A phenylalanine in the C-terminal loop of the target, a MIP18 family-like domain-containing protein, sat among three aromatic side chains and a lysine of the starting antibody Fv.

Target sequence: MVTEEKIRAALKECYDPEIPVNIVDLGLIYDIRIDGDNVEVDMTLTAPGCPMHVPMSEDARQKIEAIDGVKSAKVNVVWDPPWSPERLSSDAKKALGFGA

Starting Fv: VH: QVQLVQSGAEVKKPGASVKVSCKASGYDFKFYQTNWVRQAPGQGLEWMGWIKPFFDYADYAQKVQGRVTMTADTSTSTAYMDLRSLRSDDTAVYYCARGNSYQELLGMDVWGQGTTVTVSS VL: DIVMTQTPLSLSVTPGQPASISCKSSQSLLYGDGINYLYWYLQKPGQPPQLLIYEASNRASGVPDRFSGSGSGTDFTLKISRVEAEDVGIYYCMQDDENPITFGQGTKVEIK

The two are predicted to dock like this:
């Protein structure tokens, strides 16, 4: 059975190309929608001009499709609202030196 | 060798602004925060804020919020602190200090030499 | 804001004798990762501060082993096993657990 928990676990294997923090802990996942075996995710980036959005969204899509029971995954890169450091998990804030 | 070199001393009148520079060398400036800490004559250390160039994001101490802007130029590896609406109690030595990176949380491990800012009428 | 309280504020030490400085925080600096975000600095006369101890107990590179840090949570101690003339200055504790980053008031160490 496909669950949001399993999708988030798969997405935690996806990392920013420049810093060693996964995209879930960076707060880049804005929405996860599950319709039966089909999954759709809205994600953003920490910097809107970053050319890495294509490799990052493709990595996320592949990780989700690898989950047992998922037939298809779609990852949308969205820019609104802009990402802010307030979206960082507590652990990511500590790892990146934001002060909790 | 890791080094931070700051701009020279400034004498200002109340109401003016000051912009202090901090040139970094010997490390990947983009991935380290740069802190600004000041020390009034005969007093302790007061954190003013930091800039994280990778995120283009700064956080400021509430006491100076609204009067300070911290910026970074990654092409020259230089951090700037612009303090406006100066008051006599802004007289201090202003330090920049390399802070945490995403790989190392060593606190403020390398400091600039300090920049004396004197605010007097 | 986390208040950092150092005691004593001044310390006069005979060379070769030990010194001990206490730092107490108004809330725990121990995070869920098991790390105390507590740091010690020395500011020698006429110099910028220099890092001595990070994460409560780890000596920074180049710091002599006569310096040691200990403690956890809200209570921390810096010890100098044998004070030397070069150790004169003002010692500060600092927390980097949450913003704003805050320092203790400082402990002035002198040789008598």
């Amino acid at each position: 059975m496909v669950t949001e928990e399993k999708i988030r676990a798969a997405l935690k294997e996806c990392y920013d190309p420049e810093i060693p923090v996964n995209i879930v802990d960076l707060g880049l996942i804005y929405d996860i929608r599950i319709d039966g075996d089909n999954v759709e995710v809205d994600m953003t980036l920490t910097a809107p001009g970053c050319p890495m959005h294509v490799p990052m969204s493709e990595d996320a899509r592949q990780k989700i499709e690898a989950i047992d029971g998922v037939k298809s995954a779609k990852v949308n890169v969205v820019w609104d609202p802009p990402w802010s450091p307030e979206r960082l998990s507590s652990d990511a804030k500590k790892a990146l030196g934001f002060g909790a | 060798q890791v080094q931070l070199v700051q701009s020279g001393a400034e004498v200002k009148k109340p109401g003016a602004s000051v912009k202090v520079s901090c040139k970094a060398s010997g490390y990947d400036f983009k991935f380290y925060q740069t802190n600004w800490v000041r020390q009034a004559p005969g007093q302790g250390l007061e954190w003013m804020g930091w800039i994280k160039p990778f995120f283009d994001y700064a956080d400021y101490a509430q006491k100076v919020q609204g009067r300070v802007t911290m910026t970074a130029d990654t092409s020259t590896s230089t951090a700037y602190m612009d303090l406006r609406s100066l008051r006599s109690d802004d007289t201090a030595v202003y330090y920049c200090a390399r802070g945490n990176s995403y790989q190392e949380l060593l606190g403020m491990d390398v400091w600039g030499q300090g920049t004396t800012v004197t605010v007097s009428s | 804001d986390i208040v950092m309280t150092q005691t004593p504020l001044s310390l006069s030490v005979t060379p070769g004798q030990p010194a001990s400085i206490s730092c107490k925080s108004s809330q725990s600096l121990l995070y869920g990762d098991g790390i105390n975000y507590l740091y010690w600095y020395l500011q020698k006369p006429g110099q910028p501060p220099q890092l001595l101890i990070y994460e409560a107990s780890n000596r920074a590179s180049g710091v002599p082993d006569r310096f040691s840090g200990s403690g956890s949570g809200t209570d921390f101690t810096l010890k100098i096993s044998r004070v030397e003339a070069e150790d004169v200055g003002i010692y500060y504790c600092m927390q980097d657990d949450e913003n704003p980053i805050t320092f203790g008031q400082g402990t002035k160490v002198e040789i008598k």

Binder residues carry HC or LC for the heavy or light chain, numbered sequentially along each chain, and target residues have no prefix. The HC met that phenylalanine, F98, and a second loop bearing E18 and I19, while the LC faced the helical residues S90, D91 and K94. Each variant was ranked against the best design so far, called the template. All structures and binding outcomes were computational estimates, and none was measured.

## Variant 1: LC Y31W

LC Y31 in CDR-L1 hydrogen-bonded to D91 and the S90 backbone and rested against K94. With tryptophan, predicted binding was about the same, and the template stayed. The new ring touched K94 and A100 without either hydrogen bond, so added surface may have offset the polar losses.

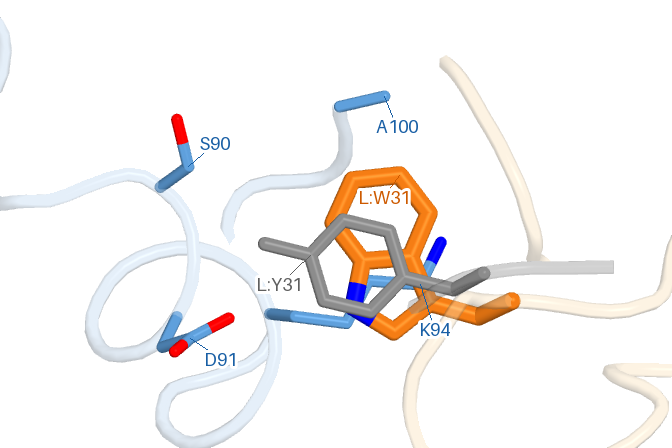
LC Y31W beside S90, D91, K94 and A100, with the old side chain gray, the new one orange and target residues blue. Throughout, dashed lines are the polar contacts of just the one model drawn; the text goes by what most predictions agree on, which may be fewer bonds.

## Variant 2: HC Y57L

HC Y57 in CDR-H2 lay against P85 and F98. The leucine variant was predicted to bind far worse and was dropped. It could not be placed reliably on the target, but leucine probably lacked the reach and flat face that suit proline and phenylalanine rings.

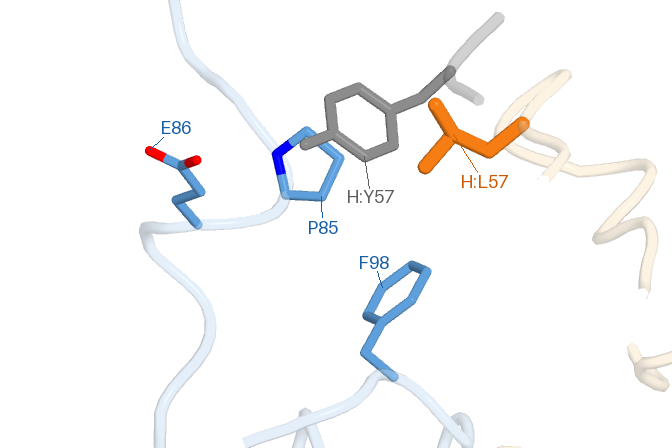
HC Y57L with P85, E86 and F98.

## Variant 3: HC F55V and LC Y37E

HC F55 in CDR-H2 contacted I19, T46, W83 and F98, and LC Y37 in CDR-L1 leaned on K94. The pair underperformed badly in silico and was set aside. No dependable pose emerged, and the loss of either ring could have been responsible.

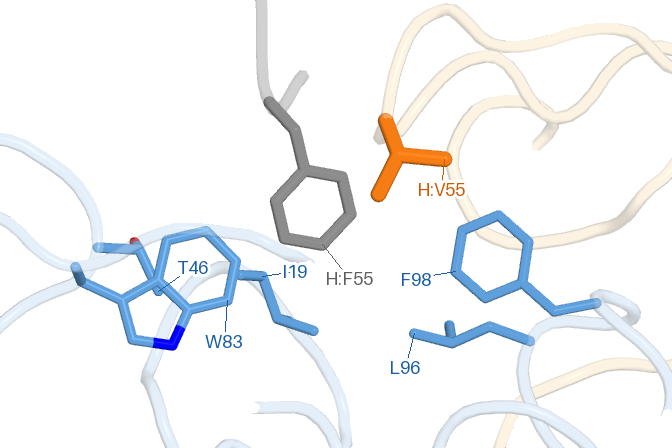
HC F55V among I19, T46, W83, L96 and F98.

## Variant 4: HC F55M and HC Y57M

Methionines replaced two CDR-H2 rings that shared F98 and reached I19, W83 and P85 between them. This was predicted to weaken binding greatly, so the template stood. The binding geometry was uncertain. Flexible chains may have matched this patch less well than rigid rings, despite being hydrophobic.

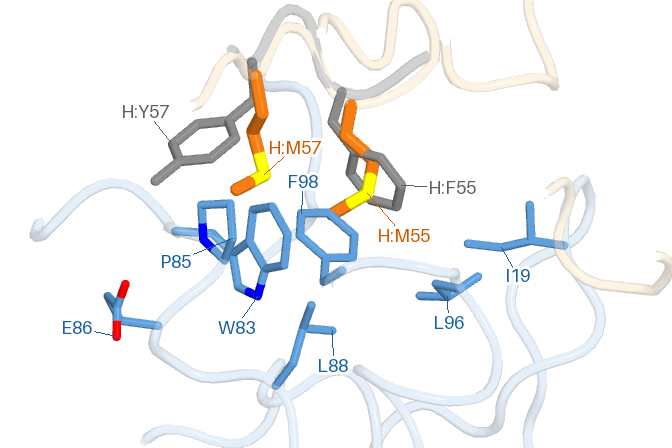
HC F55M and HC Y57M, laid onto the template's pose, near I19, W83, P85 and F98.

## Variant 5: LC Y37T

The only partner of LC Y37 was K94. Threonine was predicted to bind much worse and was not kept. Although no trustworthy pose resulted, a short branched residue plausibly could not cover the lysine's long hydrocarbon stem as a ring could.

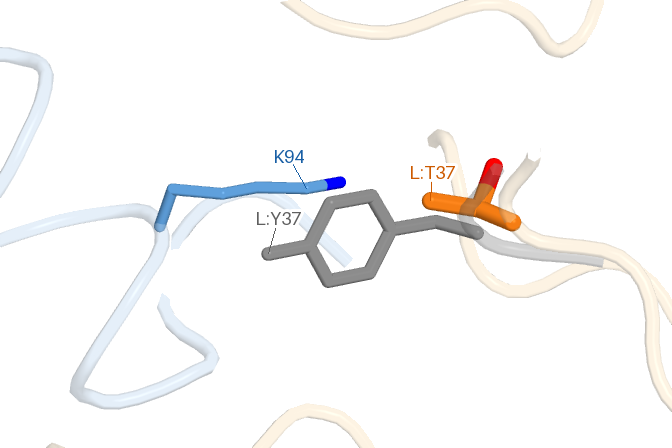
LC Y37T next to K94.

## Variant 6: HC F55Y and HC L106V

HC F55 sat among I19, T46, W83 and F98, whereas HC L106 in CDR-H3 had no consistent target contact. The variant underperformed in silico and was discarded, its placement unresolved. A hydroxyl may have been unwelcome in that mostly nonpolar patch, or valine may have altered the support for CDR-H3.

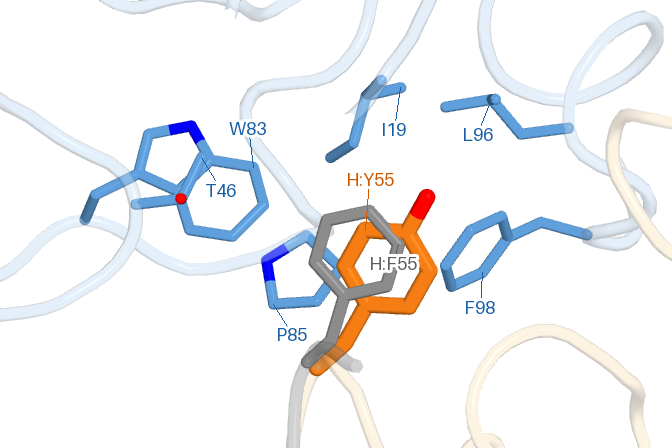
HC F55Y with I19, T46, W83 and F98.

## Variant 7: HC L105V

HC L105 in CDR-H3 rested on A95. Shortening it to valine was predicted to weaken binding, and leucine stayed. The model was too uncertain to assign contacts, though valine may have fallen short of the helix.

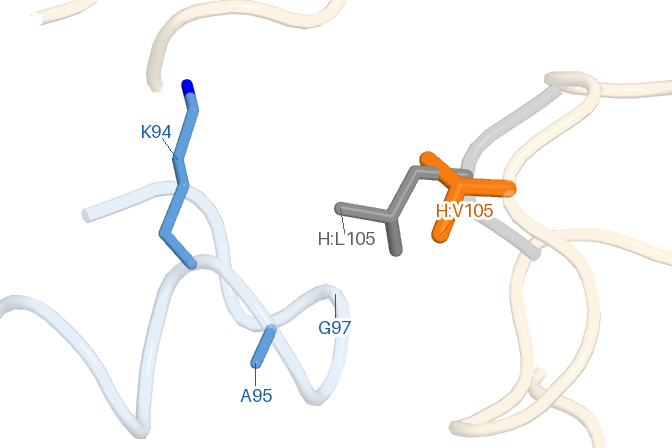
HC L105V near K94, A95 and G97.

## Variant 8: LC G32R

LC G32 in CDR-L1 made no lasting contact with the target. The arginine variant was predicted to bind better and became the template. LC R32 formed a salt bridge with D91 and a hydrogen bond to S90. These links to the helix apparently outweighed the lost contacts of HC F55 with T46 and HC N100 with G97.

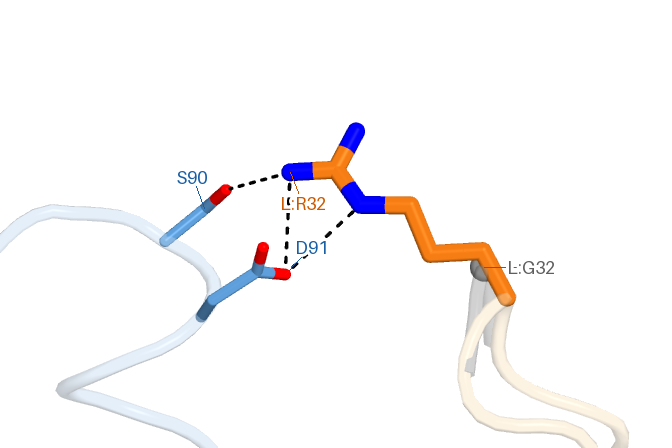
LC G32R with S90 and D91.

## Variant 9: HC Y57S

Serine replaced the HC Y57 ring that covered P85 and F98. In silico it underperformed the new template, which was retained. Serine only grazed those two residues, while HC F55 picked up L96. As with leucine, lost ring packing was the likely cost.

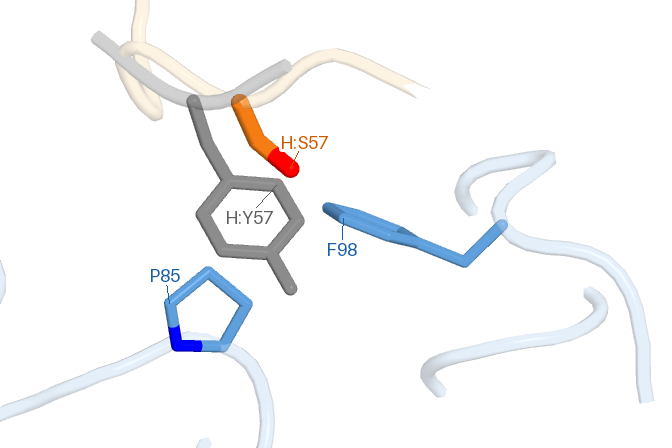
HC Y57S beside P85 and F98.

## Variant 10: HC Y102I and LC I101F

HC Y102 in CDR-H3 pressed against I19, P20 and L96, while LC I101 in CDR-L3 had no regular target partner. Together the edits outperformed the template in silico, and both were carried forward.

HC I102 only brushed E18, P20 and L96, and LC F101 skimmed G97 and G99. HC F55 gained packing with P85 and LC Y31 with D91, but E18 lost its contacts with HC K30 and HC F31, and HC K52 lost its bond to G97. These mixed changes did not explain the gain, and neither edit could be credited alone.

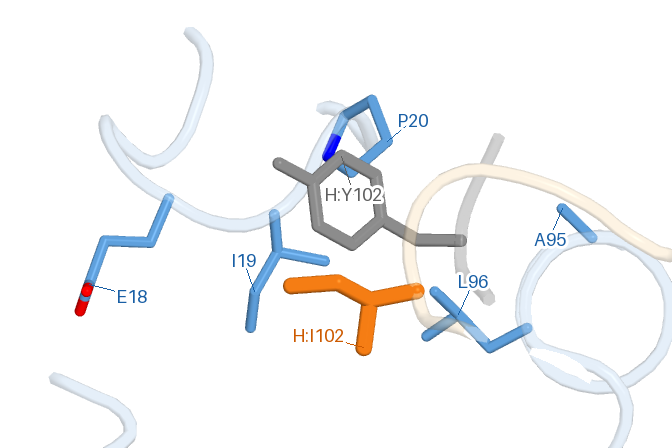
HC Y102I with E18, I19, P20 and L96.

## Variant 11: HC I102T and LC D97E

HC I102 lightly touched E18, P20 and L96, and LC D97 in CDR-L3 held K94 through a salt bridge and a backbone hydrogen bond. Predicted binding hardly moved, and neither edit was adopted. Glutamate kept both links and threonine kept the light contacts, which probably explained the tie. Elsewhere, HC F31 regained E18, and HC Y57 lost a hydrogen bond it made to E86 in the template.

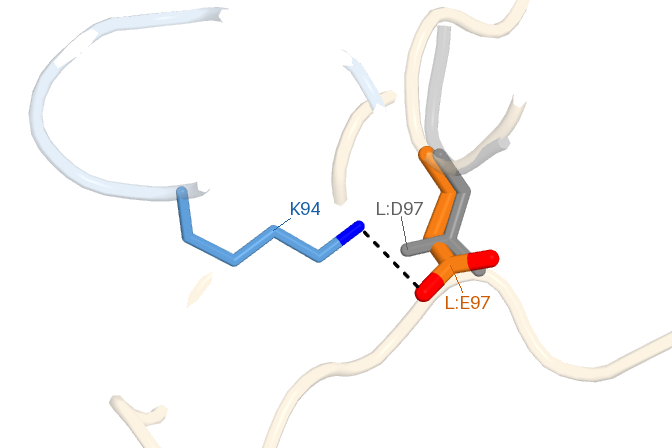
LC D97E facing K94.

## Variant 12: HC K52V

HC K52 in CDR-H2 hydrogen-bonded to the L96 backbone and lay along F98. Valine performed on a par in silico, so lysine remained. The valine made no stable target contact, and HC Y57 lost F98. However, HC Q33 and HC N100 gained hydrogen bonds to the G97 backbone, perhaps compensating.

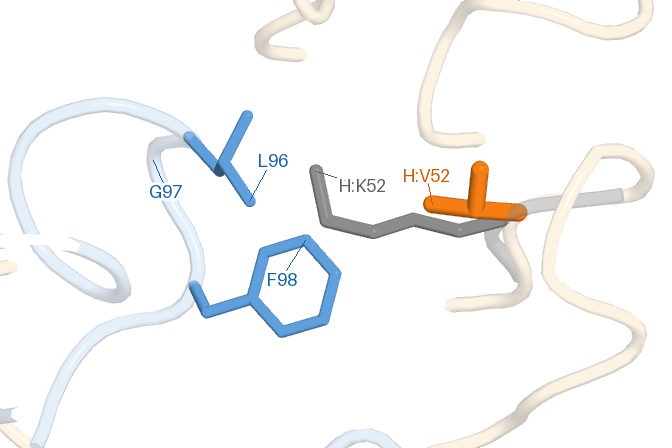
HC K52V near L96, G97 and F98.

## Variant 13: HC F54Y and LC D33N

HC F54 in CDR-H2 covered E18 and I19, and LC D33 in CDR-L1 just reached K94. The pair was predicted to strengthen binding and entered the template. HC Y54 preserved the packing and added a hydrogen bond to E18. LC N33 remained marginal, but LC Y37 gained a bond to the K94 backbone. Either new bond could have helped, as could removing a negative charge from the loop facing D91.

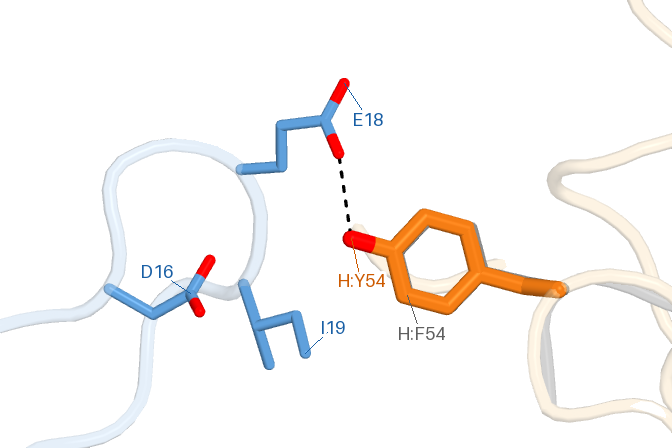
HC F54Y with D16, E18 and I19.

## Variant 14: HC Y57W and LC Y31W

HC Y57 contacted P85 and F98 and hydrogen-bonded to E86. LC Y31 bonded to the side chain and backbone of D91 and lay against K94. The double tryptophan variant was predicted to bind about equally well, leaving the template unchanged. HC W57 packed against P85 and E86, while LC W31 spanned S90, D91 and K94 and bonded to D91. Large aromatic faces seemed to be adequate substitutes.

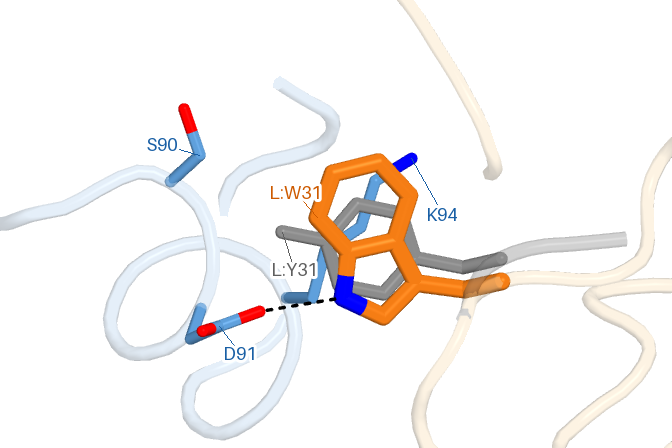
LC Y31W alongside S90, D91 and K94.

## Variant 15: LC Y37H and LC E98P

LC Y37 lay against K94 and bonded to its backbone, while LC E98 in CDR-L3 scarcely met G99. These edits were predicted to weaken binding sharply and were rejected. With no reliable pose, the cause stayed open: histidine may have been too short, or proline may have distorted the loop beside LC D97.

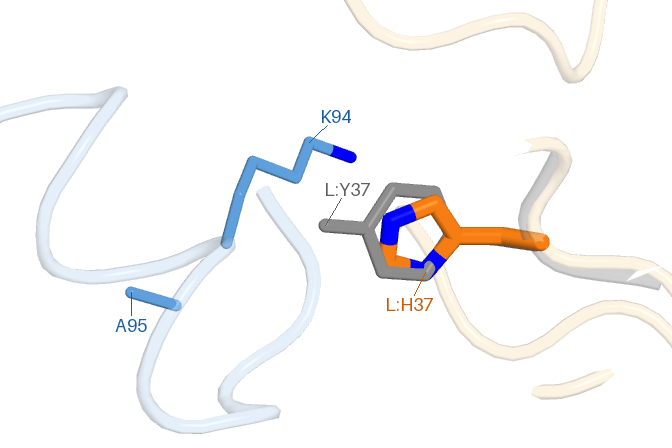
LC Y37H, laid onto the template's pose, near K94 and A95.

## Variant 16: HC Y57F and LC Y31D

HC Y57 engaged P85, E86 and F98, and LC Y31 engaged D91 and K94. The variant underperformed by a wide margin in silico, and the template held. Its contacts could not be established. Phenylalanine lacked the hydroxyl for E86, while aspartate removed a ring and may have repelled D91, but the two effects were not separated.

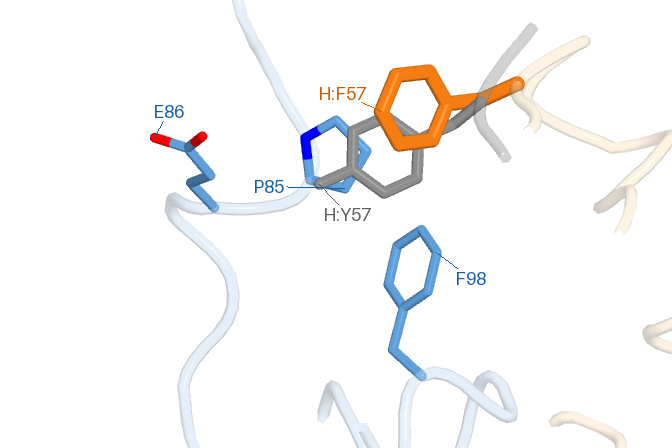
HC Y57F with P85, E86 and F98.

## The final design

Variant 13 ranked best overall and was predicted to bind far better than the start, with a confidently modelled interface. It carried HC F54Y, HC Y102I, LC G32R, LC D33N and LC I101F.

Final Fv: VH: QVQLVQSGAEVKKPGASVKVSCKASGYDFKFYQTNWVRQAPGQGLEWMGWIKPYFDYADYAQKVQGRVTMTADTSTSTAYMDLRSLRSDDTAVYYCARGNSIQELLGMDVWGQGTTVTVSS VL: DIVMTQTPLSLSVTPGQPASISCKSSQSLLYRNGINYLYWYLQKPGQPPQLLIYEASNRASGVPDRFSGSGSGTDFTLKISRVEAEDVGIYYCMQDDENPFTFGQGTKVEIK

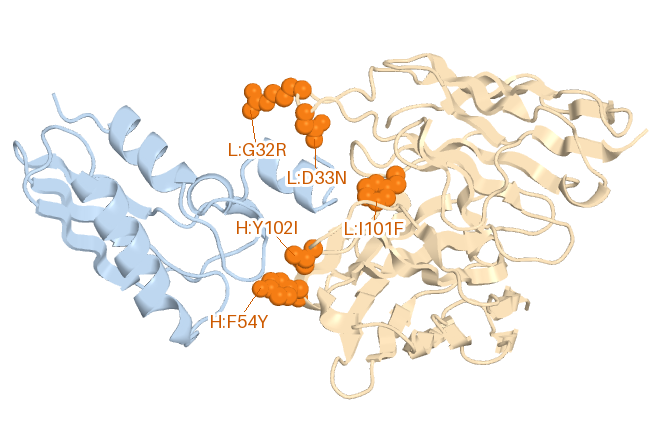
The final complex, with the target pale blue, the binder pale orange and side chains that differ from the start as orange spheres.

The predictions favored an aromatic CDR-H2: HC W50 against F98, HC F55 among I19, W83, P85 and F98, and a large ring at HC 57 over P85. The best design also had HC Y54 bonding to E18 and a full-length leucine at HC 105 against A95 and L96. Along the helix, the predictions favored an aromatic residue at LC 31, arginine at LC 32 to pair with D91, and tyrosine at LC 37 beside K94, with either acidic residue at LC 97 supplying a salt bridge. HC 52 and HC 102 tolerated smaller side chains.

By these predictions, the edits to avoid were nonaromatic replacements at HC 57 and shorter side chains at LC 37 or HC 105. Replacing HC F55 or placing an acid at LC 31 also looked unfavorable, though only paired edits supported those cautions.